# Reading a binder interface on a fimbrillin family protein

The target was a fimbrillin family protein from *Parabacteroides goldsteinii*, possibly a single domain of it. Fimbrillins are best known as the building blocks of fimbriae, the hair-like fibres on some bacterial surfaces.

Target sequence: MMFAGQQAAGNGTESDKTKAALNFQHKTTQLTFVAQLSGELAGTEWENKTVSVKEITIQNAQVPASLAFNTGTVNWKDAANLMVAGCNTALSTTACAPSVPVMVKPATDILVNIDLSVEGAIQSYTNLKIKKEDGSNLSTAEGFSHQVTFNITPPKTAQGAVGIEASAKIEAWKPGDAGKVDIQ

The binder was a small protein of 68 residues.

Starting binder sequence: DELVYRVNVEYRDESAPGGKRYRLVLDIVRDDDGELLLVPVEPRDAETDEPLALHEVDAFAINFPNLQ

Predicted starting complex, target first:
Amino acid sequence: MMFAGQQAAGNGTESDKTKAALNFQHKTTQLTFVAQLSGELAGTEWENKTVSVKEITIQNAQVPASLAFNTGTVNWKDAANLMVAGCNTALSTTACAPSVPVMVKPATDILVNIDLSVEGAIQSYTNLKIKKEDGSNLSTAEGFSHQVTFNITPPKTAQGAVGIEASAKIEAWKPGDAGKVDIQ
Amino acid sequence: DELVYRVNVEYRDESAPGGKRYRLVLDIVRDDDGELLLVPVEPRDAETDEPLALHEVDAFAINFPNLQ
Repeated sequence: MMFAGQQAAGNGTESDKTKAALNFQHKTTQLTFVAQLSGELAGTEWENKTVSVKEITIQNAQVPASLAFNTGTVNWKDAANLMVAGCNTALSTTACAPSVPVMVKPATDILVNIDLSVEGAIQSYTNLKIKKEDGSNLSTAEGFSHQVTFNITPPKTAQGAVGIEASAKIEAWKPGDAGKVDIQ
Repeated sequence: DELVYRVNVEYRDESAPGGKRYRLVLDIVRDDDGELLLVPVEPRDAETDEPLALHEVDAFAINFPNLQ
């Protein structure tokens, strides 16, 4: 959600008004998701099978409903599970293309679900906690982009467990550029 | 709620995969308590004009210099 702010008032010449900069401050945090296999499929139960990410769900996410113009305070929608489309490309040890980014309320102790498609059969894994690379829990913040990598370990036997770890890499999020702003 | 202004915005998020450009309409509305709210309407991919979900566009506070 983009918020228009104040305009220059009272002191500018015509040229000064055309030089006023728009300053944008992120009010959300950004998440992107990638997935990769922790090792080759050969010798595992997934040997010669196509595995992909069907869907990722962020538990109890909040998206903006509106922003108060005078204070910059976001009014958040109630918490709800937020579905992020998966990648239909077969997984490999190379990370897939990142998901479409999501912009949500900053949060702590973030839980996600992931649905895998294994030869078209859906396998669901729930309550995965996102960690930082140092193993601590992720806390998201305004102005930061968080790329979450699912590291997926294929089962060795038919009864073996699938290993799934979600690890985030954090980078400063660039301010949005407004190419055009028209007020009617 | 009463519509006061409609703002058309186009922006680019270089941190998004592919450096995606976005277009959206923001309605500035006055609620029943007299407070002005910005409400996003019609978020779209600026290249394809396809509709986007609200969680696929950002929220910004915008400060114009010298406006009081």

Both the structures and the effects of mutation described here were computed, by modelling the complex and scoring its interface; nothing was measured at the bench.

In the starting model, three parts of the binder met the target. Its first strand, from Tyr5 to Asp13, ran beside the target's Asp177 to Gln184 stretch and was held largely by hydrogen bonds between the two backbones. Its third strand placed Leu36, Leu37 and Leu38 against the target's Leu67, Ala68 and Phe69. Finally, a long loop from His55 to Leu67 threaded between the target's first few residues and its Leu22 to Lys27 segment. The site was therefore mixed: greasy patches around Leu22, Phe24, Leu67, Phe69 and Ile183, with charged residues such as Lys17, Lys174 and Asp177 around them.

Each mutant below was built on the working design, meaning the best one so far, and compared with it.

## 1. p.Tyr11Leu with p.Glu14Asp

In terms of binding, p.Tyr11Leu with p.Glu14Asp was predicted to be a step backward from the working design. Tyr11, on the binder's first strand, had rested against the target's Met2. Glu14, in the loop just after that strand, had lain along the target's Lys174, with the like-charged Asp177 close by. The model could not place the mutant reliably on the target, so there were no new contacts to compare. Leucine lacks tyrosine's aromatic ring and hydroxyl, which may have mattered, but the two mutations came together and neither can be blamed alone. The working design stayed as it was.

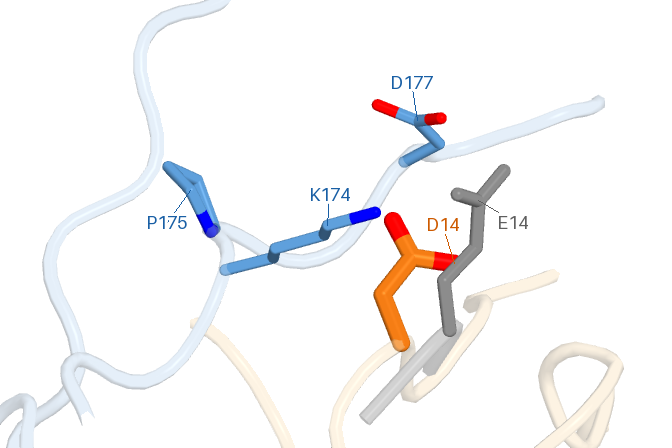
Close-up of p.Glu14Asp, laid onto the earlier design's pose, with the old side chain in gray, the new one in orange and the target's Lys174, Pro175 and Asp177 in blue. These views use one predicted model apiece and draw its polar contacts as dashes; the text goes by what most predictions agree on, which may be fewer bonds.

## 2. p.Ser15Asp

Binding was evaluated for p.Ser15Asp, which was predicted to hurt binding. Ser15 sits in the same binder loop, and its side chain had hydrogen-bonded to the backbone of the target's Lys174. Once again the model gave no dependable placement for the mutant. A negative charge near a lysine might have looked attractive. However, the binder already had Asp13 and Glu14 next door, and a third acid in a row may have been unfavorable through charge repulsion. The mutation was not kept.

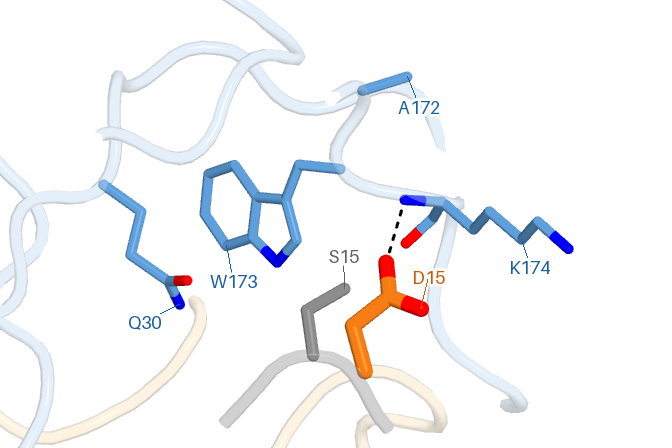
Close-up of p.Ser15Asp, with the target's Gln30, Ala172, Trp173 and Lys174.

## 3. p.Asn8Ser with p.Val57Lys

Two changes were made to the binder: p.Asn8Ser and p.Val57Lys. The predicted outcome for binding was a decline. Asn8, on the first strand, had paired backbone to backbone with the target's Asp182. Val57, in the long loop, had done the same with the target's Met1. Neither contact depended directly on a side chain, so the lost contacts of a side chain cannot explain the result. The mutant also had no trustworthy pose to inspect. Lysine brings a positive charge where there had been a small greasy residue, which is one possible cause, but the pair was never separated. The working design was still the starting one.

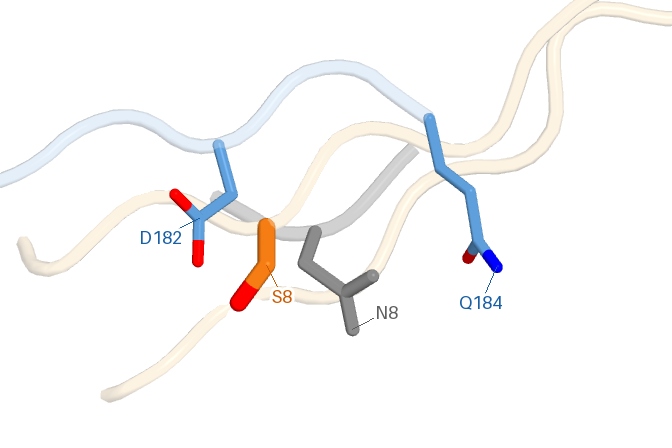
Close-up of p.Asn8Ser, with the target's Asp182 and Gln184.

## 4. p.Ala61Gln

Scoring p.Ala61Gln suggested far better predicted binding to the target, and the mutant became the new working design. Ala61, in the long loop, had made a backbone hydrogen bond with the target's Gln25 and touched Lys27. With glutamine there, the modelled binder shifted on the target. The backbone of residue 61 now bonded with Asn23, while the new side chain lay against Asn23 and Gly72 and hydrogen-bonded to the backbone of Phe69.

The shift reached further. Val9 exchanged the target's Met2 for Leu22, His55 gained contact with Val63, and Asn63 gained a backbone bond with Ala21. Contacts from Leu26 to Met2 and from Pro40 to Met1 disappeared. A longer, polar side chain that can hydrogen-bond plausibly helped to stabilize the new arrangement, though the side chain's own share cannot be separated from that of the shift.

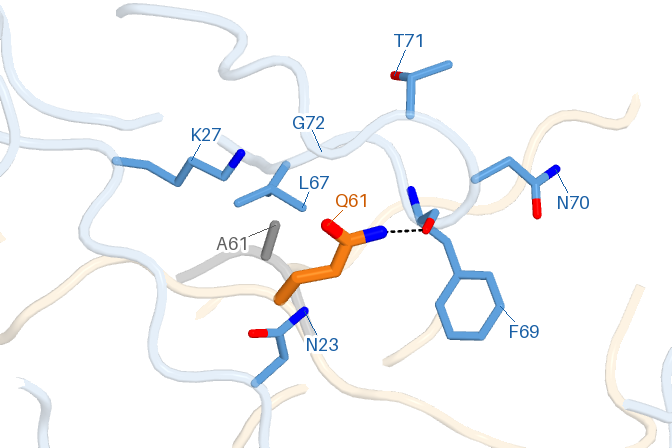
Close-up of p.Ala61Gln, with the target's Asn23, Lys27, Leu67, Phe69, Asn70, Thr71 and Gly72.

## 5. p.Arg12Phe with p.Ala59Ile

By the model's reckoning, the p.Arg12Phe and p.Ala59Ile double mutant was a far stronger binder than the working design, and it took over that role. At position 12, on the first strand, the only contact listed was a backbone hydrogen bond with the target's Asp177, and it was the same before and after. At position 59, in the long loop, more changed. Alanine had touched Pro64 and bonded through its backbone with Lys27; isoleucine gave up that bond but reached Pro64, Ser66 and Leu67.

Elsewhere, Glu14 formed a salt bridge with the target's Lys174, Val9 met Phe24 and Phe60 met Asn23, while the Gln61 side chain lost its bond to the backbone of Phe69. The larger greasy surface of isoleucine is an appealing explanation, but the mutations were not tested apart, so the credit stays shared. The working design now carried Phe12, Ile59 and Gln61.

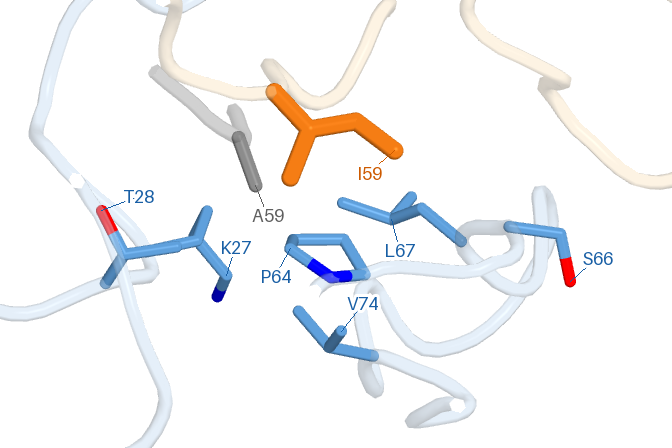
Close-up of p.Ala59Ile, with the target's Lys27, Thr28, Pro64, Ser66, Leu67 and Val74.

## 6. p.Ile62Phe

The predicted affinity of the p.Ile62Phe mutant, set against the working design, came out behind. Ile62, in the long loop, had nestled against the target's Leu22 and Phe69. Phenylalanine kept both neighbors and added Ala20, Ala21 and Ile183. More contacts, then, went with a worse prediction, and the contact list does not explain why. The bulk of the aromatic ring may have been costly to fit here. Ile62 was retained.

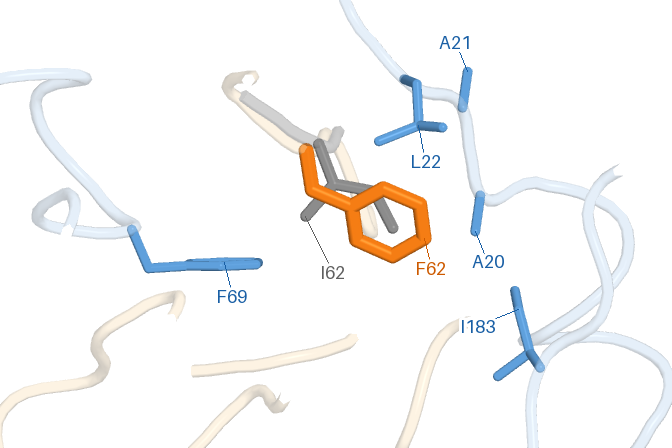
Close-up of p.Ile62Phe, with the target's Ala20, Ala21, Leu22, Phe69 and Ile183.

## 7. p.Glu10Gln

In terms of binding, p.Glu10Gln was predicted to be neither a gain nor a loss relative to the working design. Glu10, on the first strand, bonded through its backbone with the target's Gly179 and Lys180, and its side chain lay against Lys180. Glutamine kept the backbone bonds but lost the side-chain contact, and Tyr5 lost its side-chain hydrogen bond to the backbone of Gly12. Since the score hardly moved, the negative charge near Lys180 probably contributed little. The working design kept Glu10.

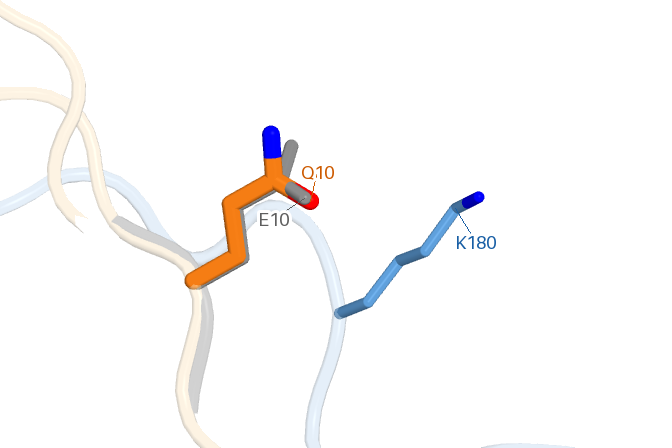
Close-up of p.Glu10Gln, with the target's Lys180.

## 8. p.Ser15Val

Binding was evaluated for p.Ser15Val, which was predicted neither to help nor to hurt. In the current pose, Ser15 touched the target's Trp173. Valine did too, and added contact with Glu171. An uncharged side chain, polar or greasy, seemed acceptable here, whereas aspartate had fared worse in the starting design. The working design kept Ser15.

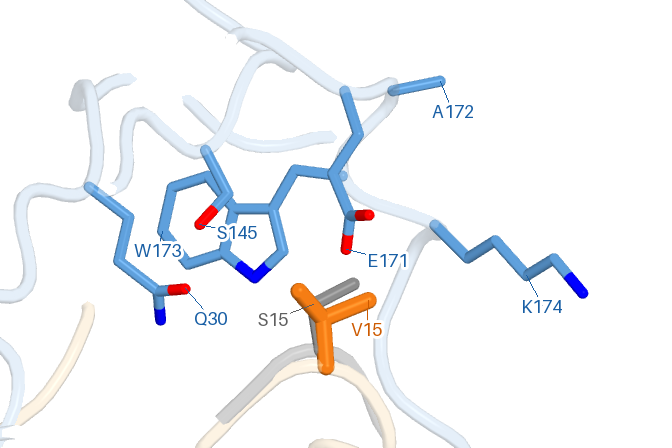
Close-up of p.Ser15Val, with the target's Gln30, Ser145, Glu171, Ala172, Trp173 and Lys174.

## 9. p.Glu10Asp with p.His55Leu

Two changes were made to the binder: p.Glu10Asp and p.His55Leu. The predicted outcome for binding was a decline. Asp10 kept the backbone bonds with the target's Gly179 and Lys180, but its side chain touched Gly179 instead of Lys180. Leu55, in the long loop, kept Leu82, Val102 and the backbone bond with Met103, but lost Val63.

Further away, Glu14 lost contact with Lys174, Phe60 with Asn23 and Gln61 with Gly72, while Tyr11 gained a side-chain hydrogen bond to the backbone of Gly176. Glutamine at position 10 had also lost the Lys180 contact without penalty, so that loss alone is an unlikely cause. The fault still cannot be assigned to either mutation, and both were dropped.

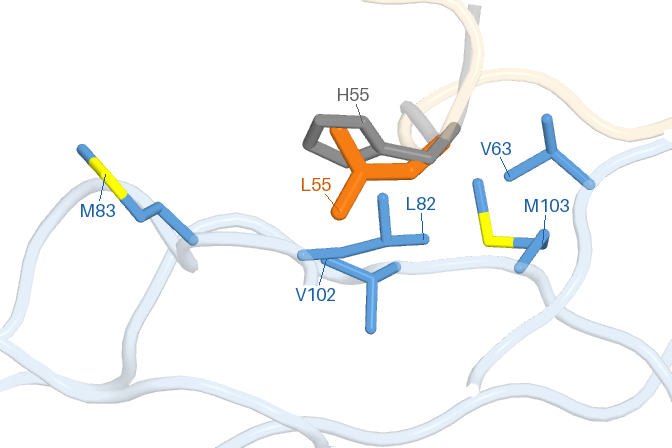
Close-up of p.His55Leu, with the target's Val63, Leu82, Met83, Val102 and Met103.

## 10. p.Asp13Gly with p.Ala16Glu

Scoring p.Asp13Gly with p.Ala16Glu suggested poorer predicted binding to the target. Asp13, at the end of the first strand, had hydrogen-bonded to the target's Gln30 and Trp173. Glycine has no side chain to do this and only grazed Gly176. Ala16, in the following loop, had made slight contact with Gln30 and Pro101; glutamate made no lasting contact at all. Nearby, Glu14 lost its salt bridge with Lys174, and Pro17 lost Thr32 and Pro98. The missing hydrogen bonds of Asp13 are a reasonable suspect, though not an isolated one. The working design was unchanged.

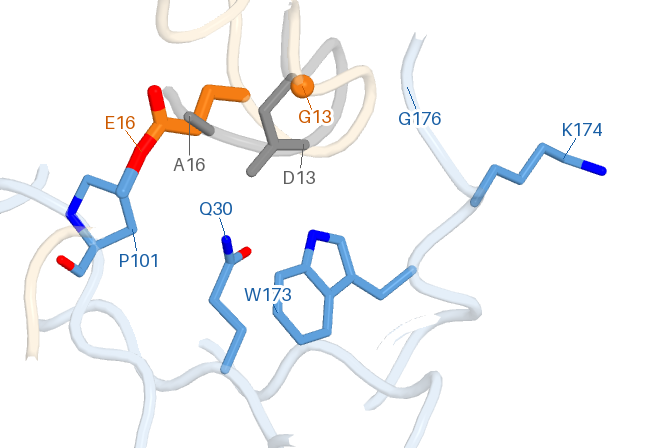
Close-up of p.Asp13Gly and p.Ala16Glu, with the target's Gln30, Pro101, Trp173, Lys174 and Gly176.

## 11. p.Pro65Ala with p.Asn66Glu

By the model's reckoning, the p.Pro65Ala and p.Asn66Glu double mutant was a weaker binder than the working design. Both residues lie near the end of the long loop. Pro65 had covered the target's Lys19, and alanine made only faint contact with Thr18. Asn66 had touched Gly10 and hydrogen-bonded to Asp16; glutamate bonded to Thr18 instead. Repulsion between the new negative charge and Asp16 could have driven that move. The first strand suffered too, with Tyr5, Val9 and Glu10 each losing a contact. The two mutations were not separated, and neither was carried forward.

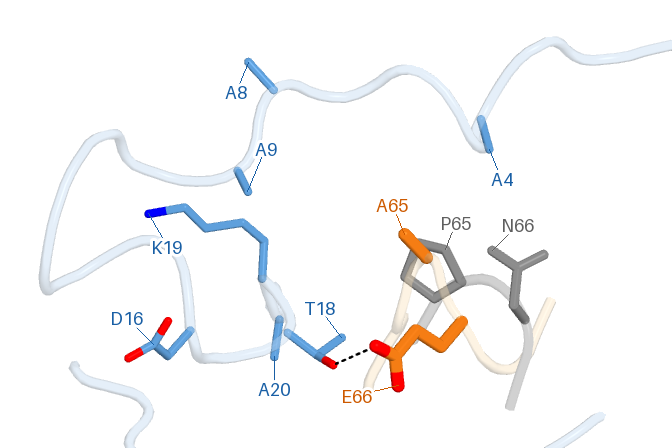
Close-up of p.Pro65Ala and p.Asn66Glu, with the target's Ala4, Ala8, Ala9, Asp16, Thr18, Lys19 and Ala20.

## 12. p.Leu38Arg

The predicted affinity of the p.Leu38Arg mutant, set against the working design, came out far behind. Leu38, on the third strand, had pressed its side chain against the target's Leu67 and Phe69 while its backbone bonded with Leu67. Arginine kept the backbone bond but lost both greasy contacts. Val9 also lost Leu22 and Phe24, and Phe60 lost Asn23. A charged side chain suits a nonpolar patch poorly, which probably explains much of the drop. Leu38 stayed.

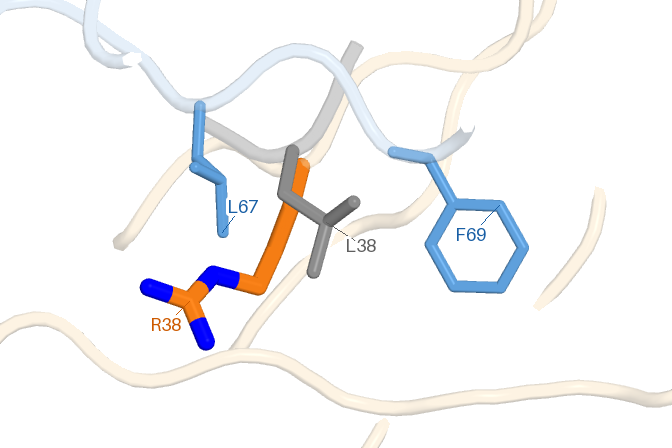
Close-up of p.Leu38Arg, with the target's Leu67 and Phe69.

## 13. p.Tyr5Arg

In terms of binding, p.Tyr5Arg was predicted to be a step backward from the working design. Tyr5, at the start of the first strand, had hydrogen-bonded through its side chain to the backbone of the target's Gly12 and rested against Lys17 and Ile183. Arginine kept only light contact with Ile183 and Gln184. Repulsion between its positive charge and Lys17 is a likely contributor. Tyr5 was kept.

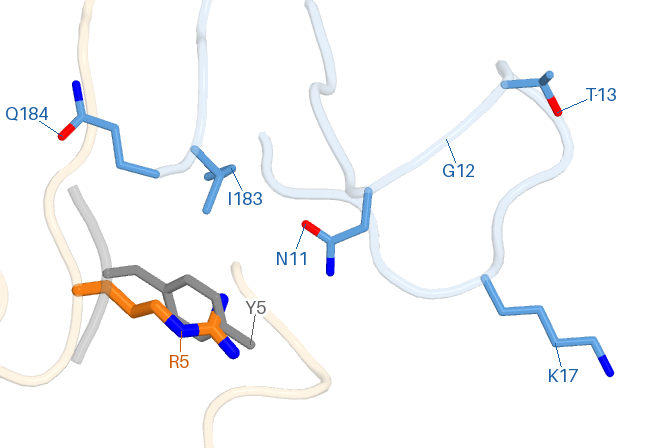
Close-up of p.Tyr5Arg, with the target's Asn11, Gly12, Thr13, Lys17, Ile183 and Gln184.

## 14. p.Phe60Tyr

Binding was evaluated for p.Phe60Tyr, which was predicted to hurt binding. Phe60, in the long loop, had sat against the target's Asn23 and Phe24. Tyrosine kept Phe24 but lost Asn23, and contacts made by Val9, Ile62 and Phe64 thinned as well. The two side chains differ only by a hydroxyl group, so the added polarity may have been unwelcome; the contacts show no new hydrogen bond to repay it. The working design kept Phe60.

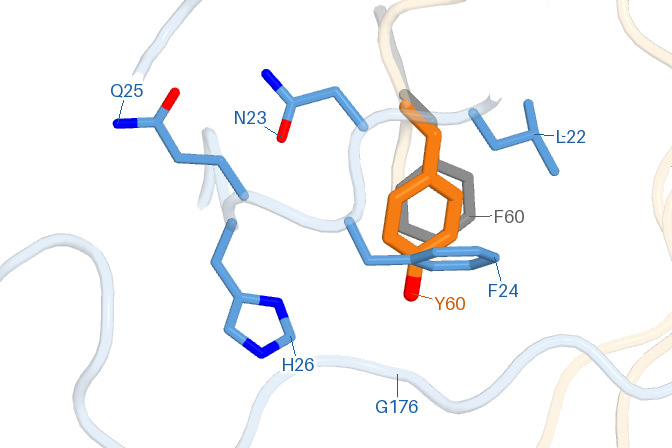
Close-up of p.Phe60Tyr, with the target's Leu22, Asn23, Phe24, Gln25, His26 and Gly176.

## 15. p.Asp13Ile with p.Phe64Leu

Two changes were made to the binder: p.Asp13Ile and p.Phe64Leu. The predicted outcome for binding was a decline. Ile13 still touched the target's Trp173 but lost the hydrogen bonds to Trp173 and Gln30. Leu64, near the end of the long loop, kept Ala20, Phe69 and Ile183 but lost Gly12, Asp16 and Lys17. Leucine's smaller side chain may account for that narrower reach. How much each mutation contributed is unknown, and the working design was retained.

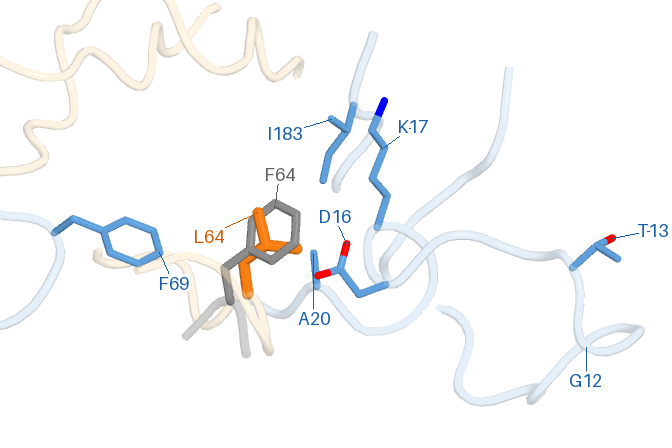
Close-up of p.Phe64Leu, with the target's Gly12, Thr13, Asp16, Lys17, Ala20, Phe69 and Ile183.

## 16. p.Val9Ser

Scoring p.Val9Ser suggested essentially unchanged predicted binding to the target. Val9, on the first strand, had rested against the target's Leu22 and Phe24. Serine, smaller and more polar, made only faint contact with them and with Lys180 and Val181. Val7 gained contact with Leu22, which may have offset part of the loss. The working design kept Val9.

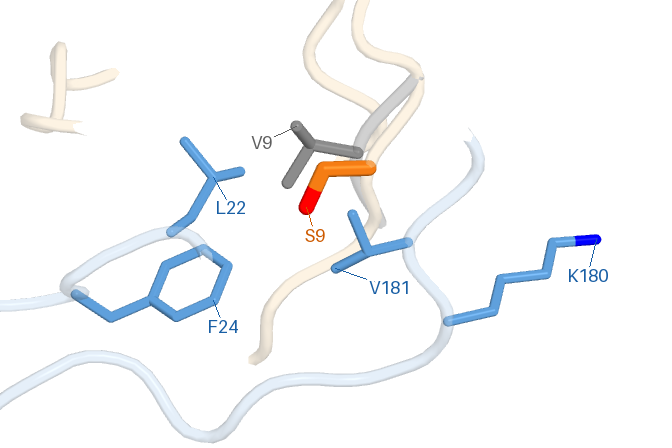
Close-up of p.Val9Ser, with the target's Leu22, Phe24, Lys180 and Val181.

## What this target wants from a binder

The best design overall was the p.Arg12Phe and p.Ala59Ile double mutant built on p.Ala61Gln. It was predicted to bind far better than the starting design.

Final binder sequence: DELVYRVNVEYFDESAPGGKRYRLVLDIVRDDDGELLLVPVEPRDAETDEPLALHEVDIFQINFPNLQ

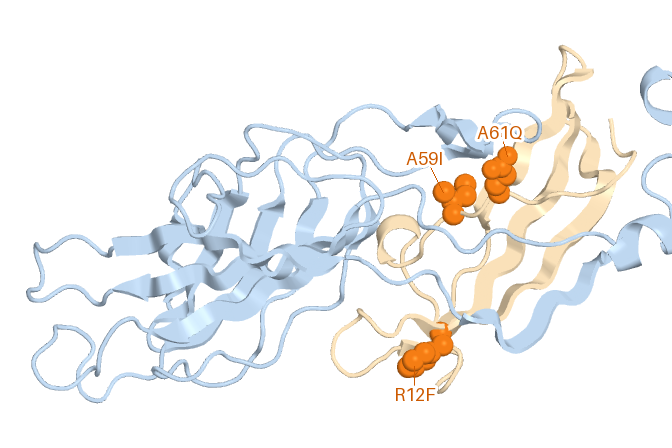
The whole final complex, with the target in pale blue, the binder in pale orange and the side chains that differ from the start shown as orange spheres.

The predictions favor a greasy residue at position 38, facing the target's Leu67 and Phe69; arginine there brought one of the clearest losses. They favor tyrosine over arginine at position 5, beside Lys17 and Ile183, and they advise against adding positive charge there. In the long loop they favor phenylalanine over tyrosine at position 60 and isoleucine over phenylalanine at 62, so extra polarity or extra bulk can each cost something.

Glutamine at position 61 is the best-supported gain, since it was tested alone, although it came with a shift of the whole binder. Phe12 and Ile59 are favored as a pair; Ile59 has the more visible contacts, but its separate value is unproven.

Asp13 appears worth keeping for its hydrogen bonds to Gln30 and Trp173, as both mutants that removed it fared worse, each alongside a second mutation. The evidence for His55, Phe64, Pro65 and Asn66 is similarly entangled. Positions 9, 10 and 15 look more forgiving: serine, glutamine and valine, respectively, changed little. Even there, tolerance has limits, because aspartate at 15 was unfavorable in the starting design.

Broadly, the predictions favor greasy side chains of the right size over the nonpolar patches, hydrogen-bonding side chains at the polar edges, and caution with any new charge.